# Tuning a nanobody against an AbiEii/AbiGii family toxin

The target is a nucleotidyl transferase of the AbiEii/AbiGii toxin family: MTVRGQLLLMLQTVAEALGEDFRERLVFVGGCTTALFITDEVTLEDVRATDDVDLIVDLAGYGEWAQLREELRQRGFAESPEDNVICRMRLRDLKVDFMPDDAGILGFTSHWYAAGIETAVTHELTDTLRIKKLSPELFVATKLEAYLGRGAGDLFMSRDMEDILLIVDGRPEIVDEILAAEAEVHRFIAEQFTVLLQNGDFEYFLEGNVRGPAGRTDIVRDRFVAISRGAG

The starting binder is a 119-residue nanobody: EVQLVESGGGLVKPGGSLRLSCAASGFISSDDLSAWFRQAPGKEREFVSKISNSGREFYADSVKGRFTISRDNAKNSLYLQMNSLRAEDTAVYYCARLIEIDGGDVIIWGQGTLVTVSS

Modelled complex:
Amino acid sequence: MTVRGQLLLMLQTVAEALGEDFRERLVFVGGCTTALFITDEVTLEDVRATDDVDLIVDLAGYGEWAQLREELRQRGFAESPEDNVICRMRLRDLKVDFMPDDAGILGFTSHWYAAGIETAVTHELTDTLRIKKLSPELFVATKLEAYLGRGAGDLFMSRDMEDILLIVDGRPEIVDEILAAEAEVHRFIAEQFTVLLQNGDFEYFLEGNVRGPAGRTDIVRDRFVAISRGAG
Amino acid sequence: EVQLVESGGGLVKPGGSLRLSCAASGFISSDDLSAWFRQAPGKEREFVSKISNSGREFYADSVKGRFTISRDNAKNSLYLQMNSLRAEDTAVYYCARLIEIDGGDVIIWGQGTLVTVSS
Repeated sequence: MTVRGQLLLMLQTVAEALGEDFRERLVFVGGCTTALFITDEVTLEDVRATDDVDLIVDLAGYGEWAQLREELRQRGFAESPEDNVICRMRLRDLKVDFMPDDAGILGFTSHWYAAGIETAVTHELTDTLRIKKLSPELFVATKLEAYLGRGAGDLFMSRDMEDILLIVDGRPEIVDEILAAEAEVHRFIAEQFTVLLQNGDFEYFLEGNVRGPAGRTDIVRDRFVAISRGAG
Repeated sequence: EVQLVESGGGLVKPGGSLRLSCAASGFISSDDLSAWFRQAPGKEREFVSKISNSGREFYADSVKGRFTISRDNAKNSLYLQMNSLRAEDTAVYYCARLIEIDGGDVIIWGQGTLVTVSS
């Protein structure tokens, strides 16, 4: 089974266990969803493996964190004493992180979680199985935020930066989607892409990570430039 | 606790070859990023090569065509084949892996192995 096939199976397994009510209220995020944004068939071969499934939870519908965890337990999600992450549960061997929009529980919250929930889009995993995922622009914004928080000093050793590059390479629509995004989202991404383009290692990073015929790196670089300048 | 141990460094003449190895102890996921960096005396540590979990290989321009990175997941090992060595390749070479600990990403570094290229 391909890496893409494994990721889709992981998403399907979690989505089936959640049931319809949770699928409509939770938003799938993070690296496991990267492949869902890729529209270029060649780029799909480059998606990275992960063993985590991440979701954002809007607690307004559940009253409190403890109630949510009990409902998830009834659906087969279990906490493991081996896990040191408060939001992590297990579905069989899958690590599933349920990230409430509440800094008191996580110790912090993402700046983009509220916007991500409001702009979430439906994705059809199968004919009968639909999930909500981040909009493409919010996916990029949350990955940039994660990069800044844990990987900003090490461009080559960042899963978040690999995911950002994969979507910029494998989703030509991303340029227009970011340019049409809400101003705060668009500005944040443009500013961070400007910083990336000024990084002396970024050109080398692109050359090493972009696959394809001669000239492909130039195409991808032009997308980063277009986003950074705010001009499509 | 994960530890990385490099080996295979040594003294070699210009034009020669060496193969560096990096063995990992402890549990390591197959989706981890693995890389080689190097630090020459008086210089900052610099990127040499990395291999993604999909098997994509990345190289610094200074080593492209001369060095080959590889990984053996069954042995939890990372390798760097270095051919056509030059004096400017003299450095301490470090293995690095990006792993998840307690929900966060952490870069684990080895202690380094010295490569000296001298006539």

The site is mostly loops and helices. One target loop presents hydrophobic Phe156 and Met157, with charged Arg150, Arg159 and Glu162 nearby. The target stretches Asp46 to Thr50 and Glu207 to Arg211 add polar side chains and backbone groups.

All structures and binding effects here are computed predictions, not measurements. Numbering runs sequentially along each chain rather than following an antibody scheme. Each mutant is built on and compared with the reference, the best design so far.

## Leu33Ile and Ile99Val

Would the nanobody bind better or worse after Leu33Ile and Ile99Val? Better, the prediction says.

In CDR1, Ile33 rests against target Met157 and Glu162, as leucine does. In CDR3, residue 99 only grazes target Arg159 either way. Such similar contacts leave the gain unexplained, but both edits enter the reference.

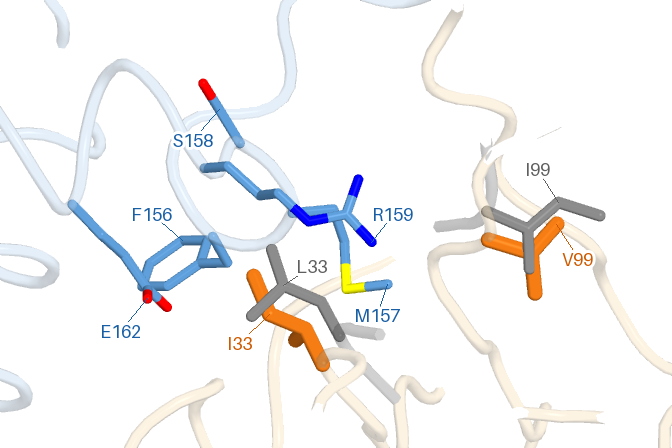
Leu33Ile and Ile99Val near target Met157, Arg159 and Glu162, with old side chains gray, new ones orange and target residues blue. In every panel, a dashed line is a polar contact in that particular model; only those that persist from model to model count as bonds in the text.

## Gly104Tyr

Does Gly104Tyr retain, exceed or fall short of the reference's binding? It is predicted to exceed it.

Glycine at this CDR3 position makes no lasting contact, whereas tyrosine lies against target Arg150. Aromatic rings pair well with arginine's flat, positively charged end, which plausibly explains the gain. Tyr104 is carried forward.

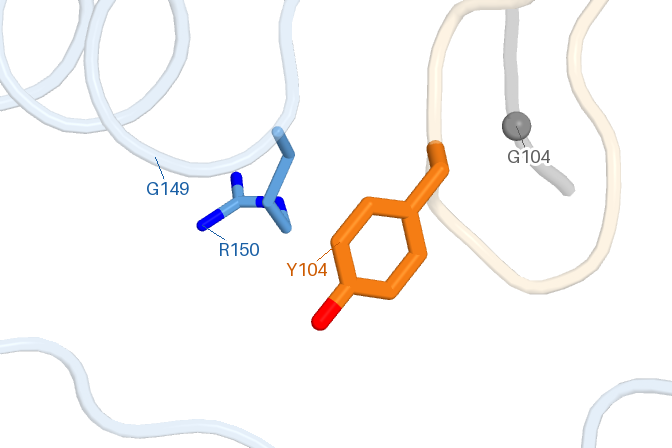
Gly104Tyr beside target Gly149 and Arg150.

## Ile33Leu and Ser52Asn

Are Ile33Leu and Ser52Asn harmful or helpful to the complex? Helpful, as modelled.

Restoring Leu33 keeps the contact with target Met157 but gives up those with Ser158, Arg159 and Glu162. In CDR2, Asn52 replaces an unengaged serine and hydrogen-bonds to target Glu162. The amide's longer reach may be what helps, though neither edit is tested alone. Both are kept.

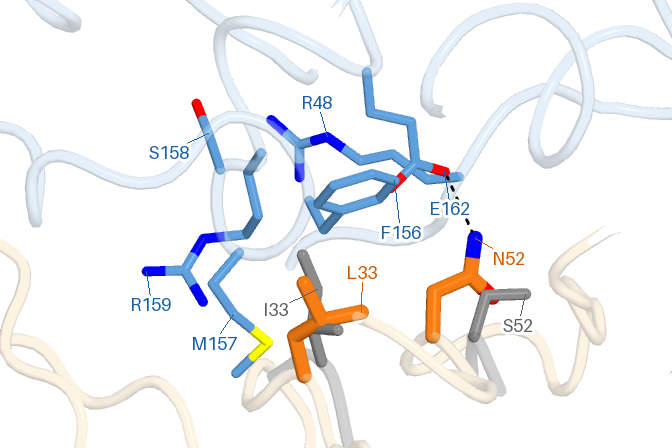
Ile33Leu and Ser52Asn with target Arg48, Met157 and Glu162.

## Asp31Leu and Ser54Leu

Imagine the reference with only Asp31Leu and Ser54Leu changed: how would its affinity compare? Its predicted affinity is much lower.

In CDR1, Leu31 meets target Thr50 and Asp51, where aspartate has no stable contact. In CDR2, Leu54 trades serine's hydrogen bond to the target's Ala49 backbone for contact with Val3, Asp46 and Arg48. Binder Asn52 also loses its bond to target Glu162. Leucine may crowd this largely polar corner, and the pair is dropped.

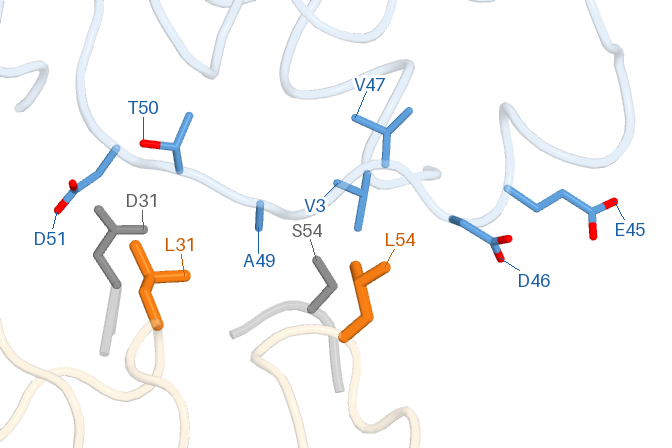
Ser54Leu and Asp31Leu among target Val3, Asp46, Ala49, Thr50 and Asp51.

## Glu100Ser and Gly103Tyr

Would binding be better or worse after Glu100Ser and Gly103Tyr? Neither; it is expected to be similar.

In CDR3, residue 100 goes from brushing target Arg88 to brushing Arg159. Gly103 hardly reaches the target, while Tyr103 settles against its Val85, Asp97 and Phe108, hydrogen-bonding to Asp97 and, through the binder backbone, to Arg150. The added contacts bring no evident benefit, so the reference stands.

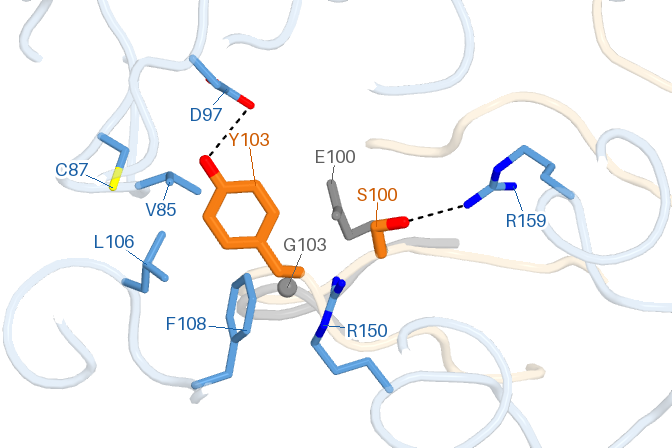
Gly103Tyr and Glu100Ser with target Val85, Asp97, Phe108, Arg150 and Arg159.

## Asp31His and Tyr104Asp

Does a mutant with Asp31His and Tyr104Asp match, beat or fall short of the reference? Its computed binding falls short.

Neither side chain at binder position 31 holds on to the target. Asp104 only skims target Arg150, where tyrosine packs, and binder Asp105 slips off target Gly151. An opposite charge seems a poor substitute for the ring. Neither edit is kept.

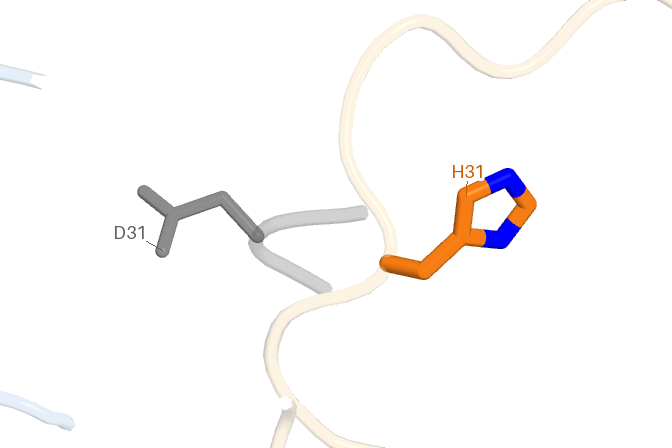
Asp31His, with the old binder laid onto the new pose and no target residue close enough to draw.

## Phe58Leu and Tyr104Ile

Do Phe58Leu and Tyr104Ile harm or help the complex? They are predicted to harm it badly.

In CDR2, Leu58 keeps phenylalanine's contact with target Asn209 and adds Phe156 and Gly208. Ile104, however, loses hold of target Arg150, and binder Asp105 loses its backbone hydrogen bond to that residue. A loosened CDR3 is a plausible cause, although Leu58 may contribute. Both edits are left behind.

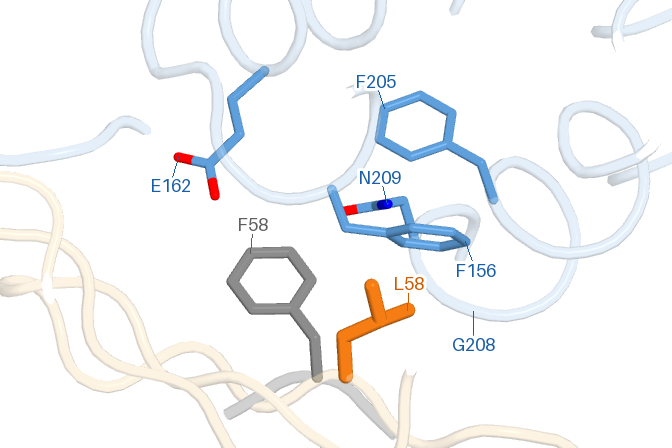
Phe58Leu near target Phe156, Gly208 and Asn209.

## Asn53Asp and Ser54Leu

Suppose the only differences are Asn53Asp and Ser54Leu: what happens to affinity? It is computed to fall far below the reference's.

In CDR2, Asp53 preserves asparagine's packing and backbone hydrogen bond with target Ala49. Leu54 again gives up serine's bond to that residue and presses on target Val3, Asp46 and Arg48, while binder Asn52 releases target Glu162. The repeated pattern casts suspicion on leucine. The reference is unchanged.

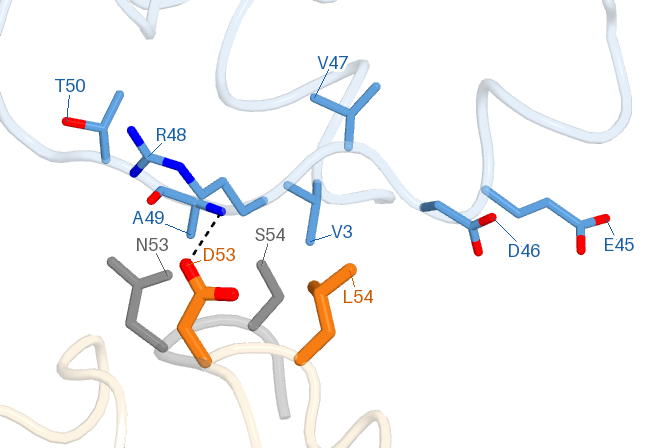
Ser54Leu and Asn53Asp beside target Val3, Asp46, Arg48 and Ala49.

## Leu98His and Val106Ile

Would the nanobody bind better or worse with Leu98His and Val106Ile? Far worse, according to the prediction.

In CDR3, Leu98 nestles against target Met157 and Arg159; histidine instead hydrogen-bonds to the Met157 backbone. Ile106 loses valine's faint touch on target Ala152. Binder Tyr104 and the Asp105 backbone also disengage from target Arg150, suggesting that leucine's hydrophobic packing helps seat the loop, though Ile106 could share the blame. Neither edit stays.

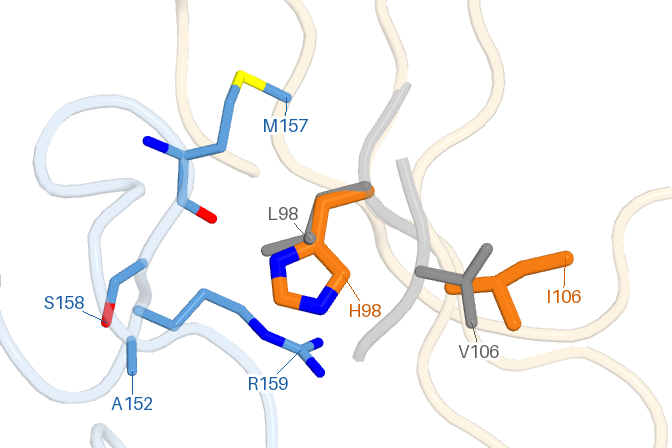
Leu98His and Val106Ile with target Ala152, Met157 and Arg159.

## Ser54Tyr

Does Ser54Tyr retain, exceed or fall short of the reference's binding? It falls far short in the model.

Tyrosine spreads across target Asp46, Val47, Arg48, Glu162 and Leu166 and hydrogen-bonds to Asp163. Yet binder residues 53 and 54 lose their bonds to the target's Ala49 backbone, and binder Asn52 switches its bond from target Glu162 to Asn209. This lone edit suggests that bulk at 54 disturbs CDR2's hydrogen bonding. Serine stays.

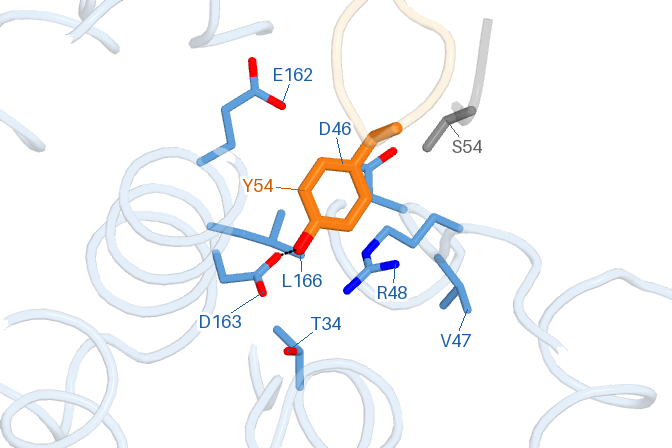
Ser54Tyr among target Asp46, Arg48, Glu162, Asp163 and Leu166, with the old binder laid onto the new pose.

## Asn52Tyr and Ser54Asn

Is pairing Asn52Tyr with Ser54Asn harmful or helpful? Very harmful to predicted binding.

Tyr52 still hydrogen-bonds to target Glu162, and also leans on it and on Arg48. Asn54 touches target Val3 instead of bonding to Ala49, and binder Asn53 loses its hold on Ala49 too. Crowding again seems likely, from either enlarged side chain or both. The pair is set aside.

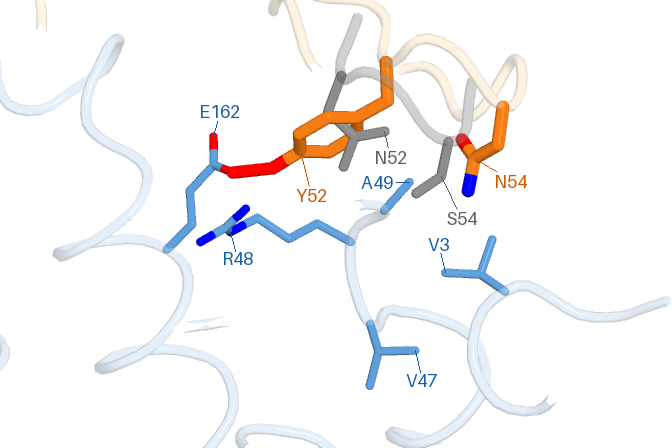
Ser54Asn and Asn52Tyr near target Val3, Arg48, Ala49 and Glu162.

## Asn53Asp

Imagine a mutant differing only by Asn53Asp: how would its affinity compare? The modelled affinity is roughly unchanged.

Asp53 gives up the hydrogen bond to target Ala49 but stays against it, adding contact with Arg48 and a salt bridge to Arg159. Binder Asp105 loses its own bridge to that arginine, so the changes may cancel. Asn53 remains, and the result points to Leu54 as the cause of their earlier joint loss.

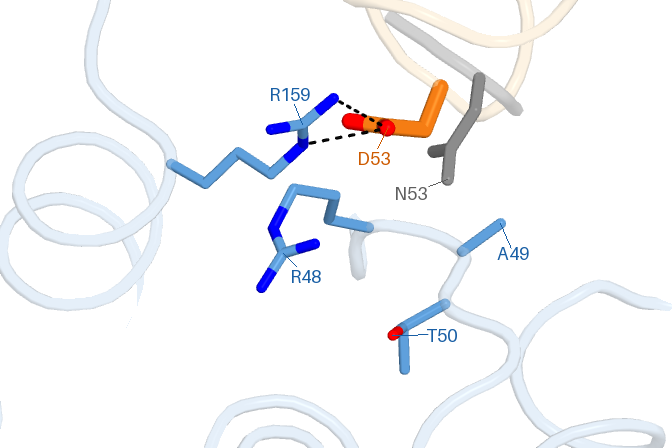
Asn53Asp with target Arg48, Ala49 and Arg159.

## Leu33Ile and Glu100Asp

Would binding improve or worsen after Leu33Ile and Glu100Asp? Neither; it is predicted to stay about level.

Ile33 keeps leucine's contact with target Met157 and adds Ser158, while Asp100 loses glutamate's marginal touch on target Arg88. Leucine and isoleucine look interchangeable at 33, hinting that their partner edits drove the earlier gains. The reference holds.

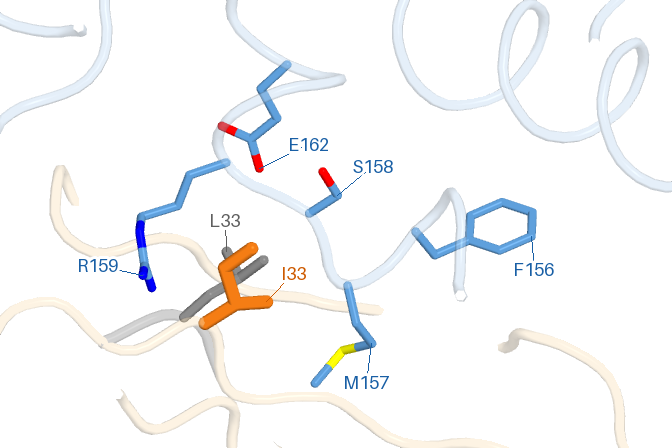
Leu33Ile beside target Met157, Ser158 and Glu162.

## Ser54Gly and Tyr59Trp

Does a mutant with Ser54Gly and Tyr59Trp keep, surpass or fall below the reference's binding? It is expected to keep it.

Gly54 lacks serine's hydrogen bond and merely brushes target Ala49. Either ring at CDR2 position 59 scarcely reaches target Gly208. Unless tryptophan hides a cost, smallness at 54 appears to matter more than the bond. Neither edit is adopted.

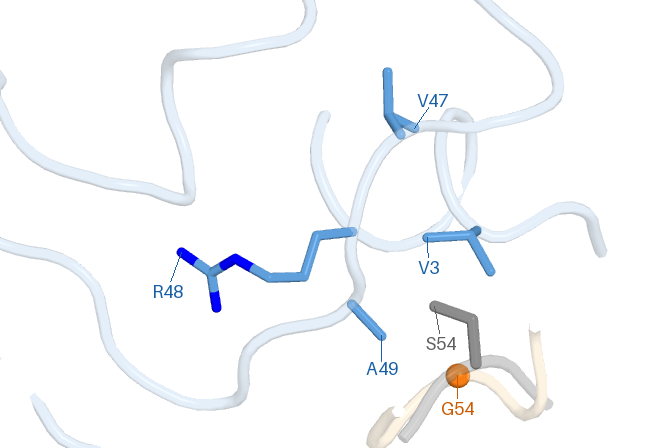
Ser54Gly near target Val3, Val47, Arg48 and Ala49.

## The overall best: Ser52Asn, Ile99Val and Gly104Tyr

With these three net edits, the best design is predicted to bind far better than the start, through a confidently modelled interface: EVQLVESGGGLVKPGGSLRLSCAASGFISSDDLSAWFRQAPGKEREFVSKINNSGREFYADSVKGRFTISRDNAKNSLYLQMNSLRAEDTAVYYCARLVEIDGYDVIIWGQGTLVTVSS

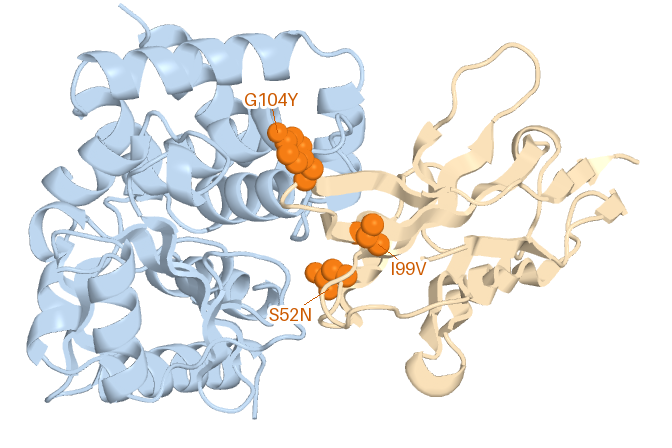
The whole final complex, with the target pale blue, the binder pale orange and side chains that differ from the start as orange spheres.

## What this target wants

The predictions favor hydrophobic cover for target Met157, supplied by binder Leu33, Ala35, Phe37, Leu98 and Ile107, with binder Phe47 against target Phe156. In CDR3, they favor tyrosine at 104 against target Arg150, the one gain traced to a single edit. Next to it, binder Asp105 bonds to that arginine's backbone and forms a salt bridge with target Arg159.

In CDR2, they favor asparagine at 52 reaching target Glu162, asparagine or aspartate at 53, and a small residue, serine or glycine, at 54.

They argue against bulk at 54 and, less certainly because the edits come in pairs, against replacing Leu98 with histidine or Tyr104 with aspartate or isoleucine. Extra contact alone does not ensure better predicted binding, especially when a new side chain costs its neighbors their hydrogen bonds.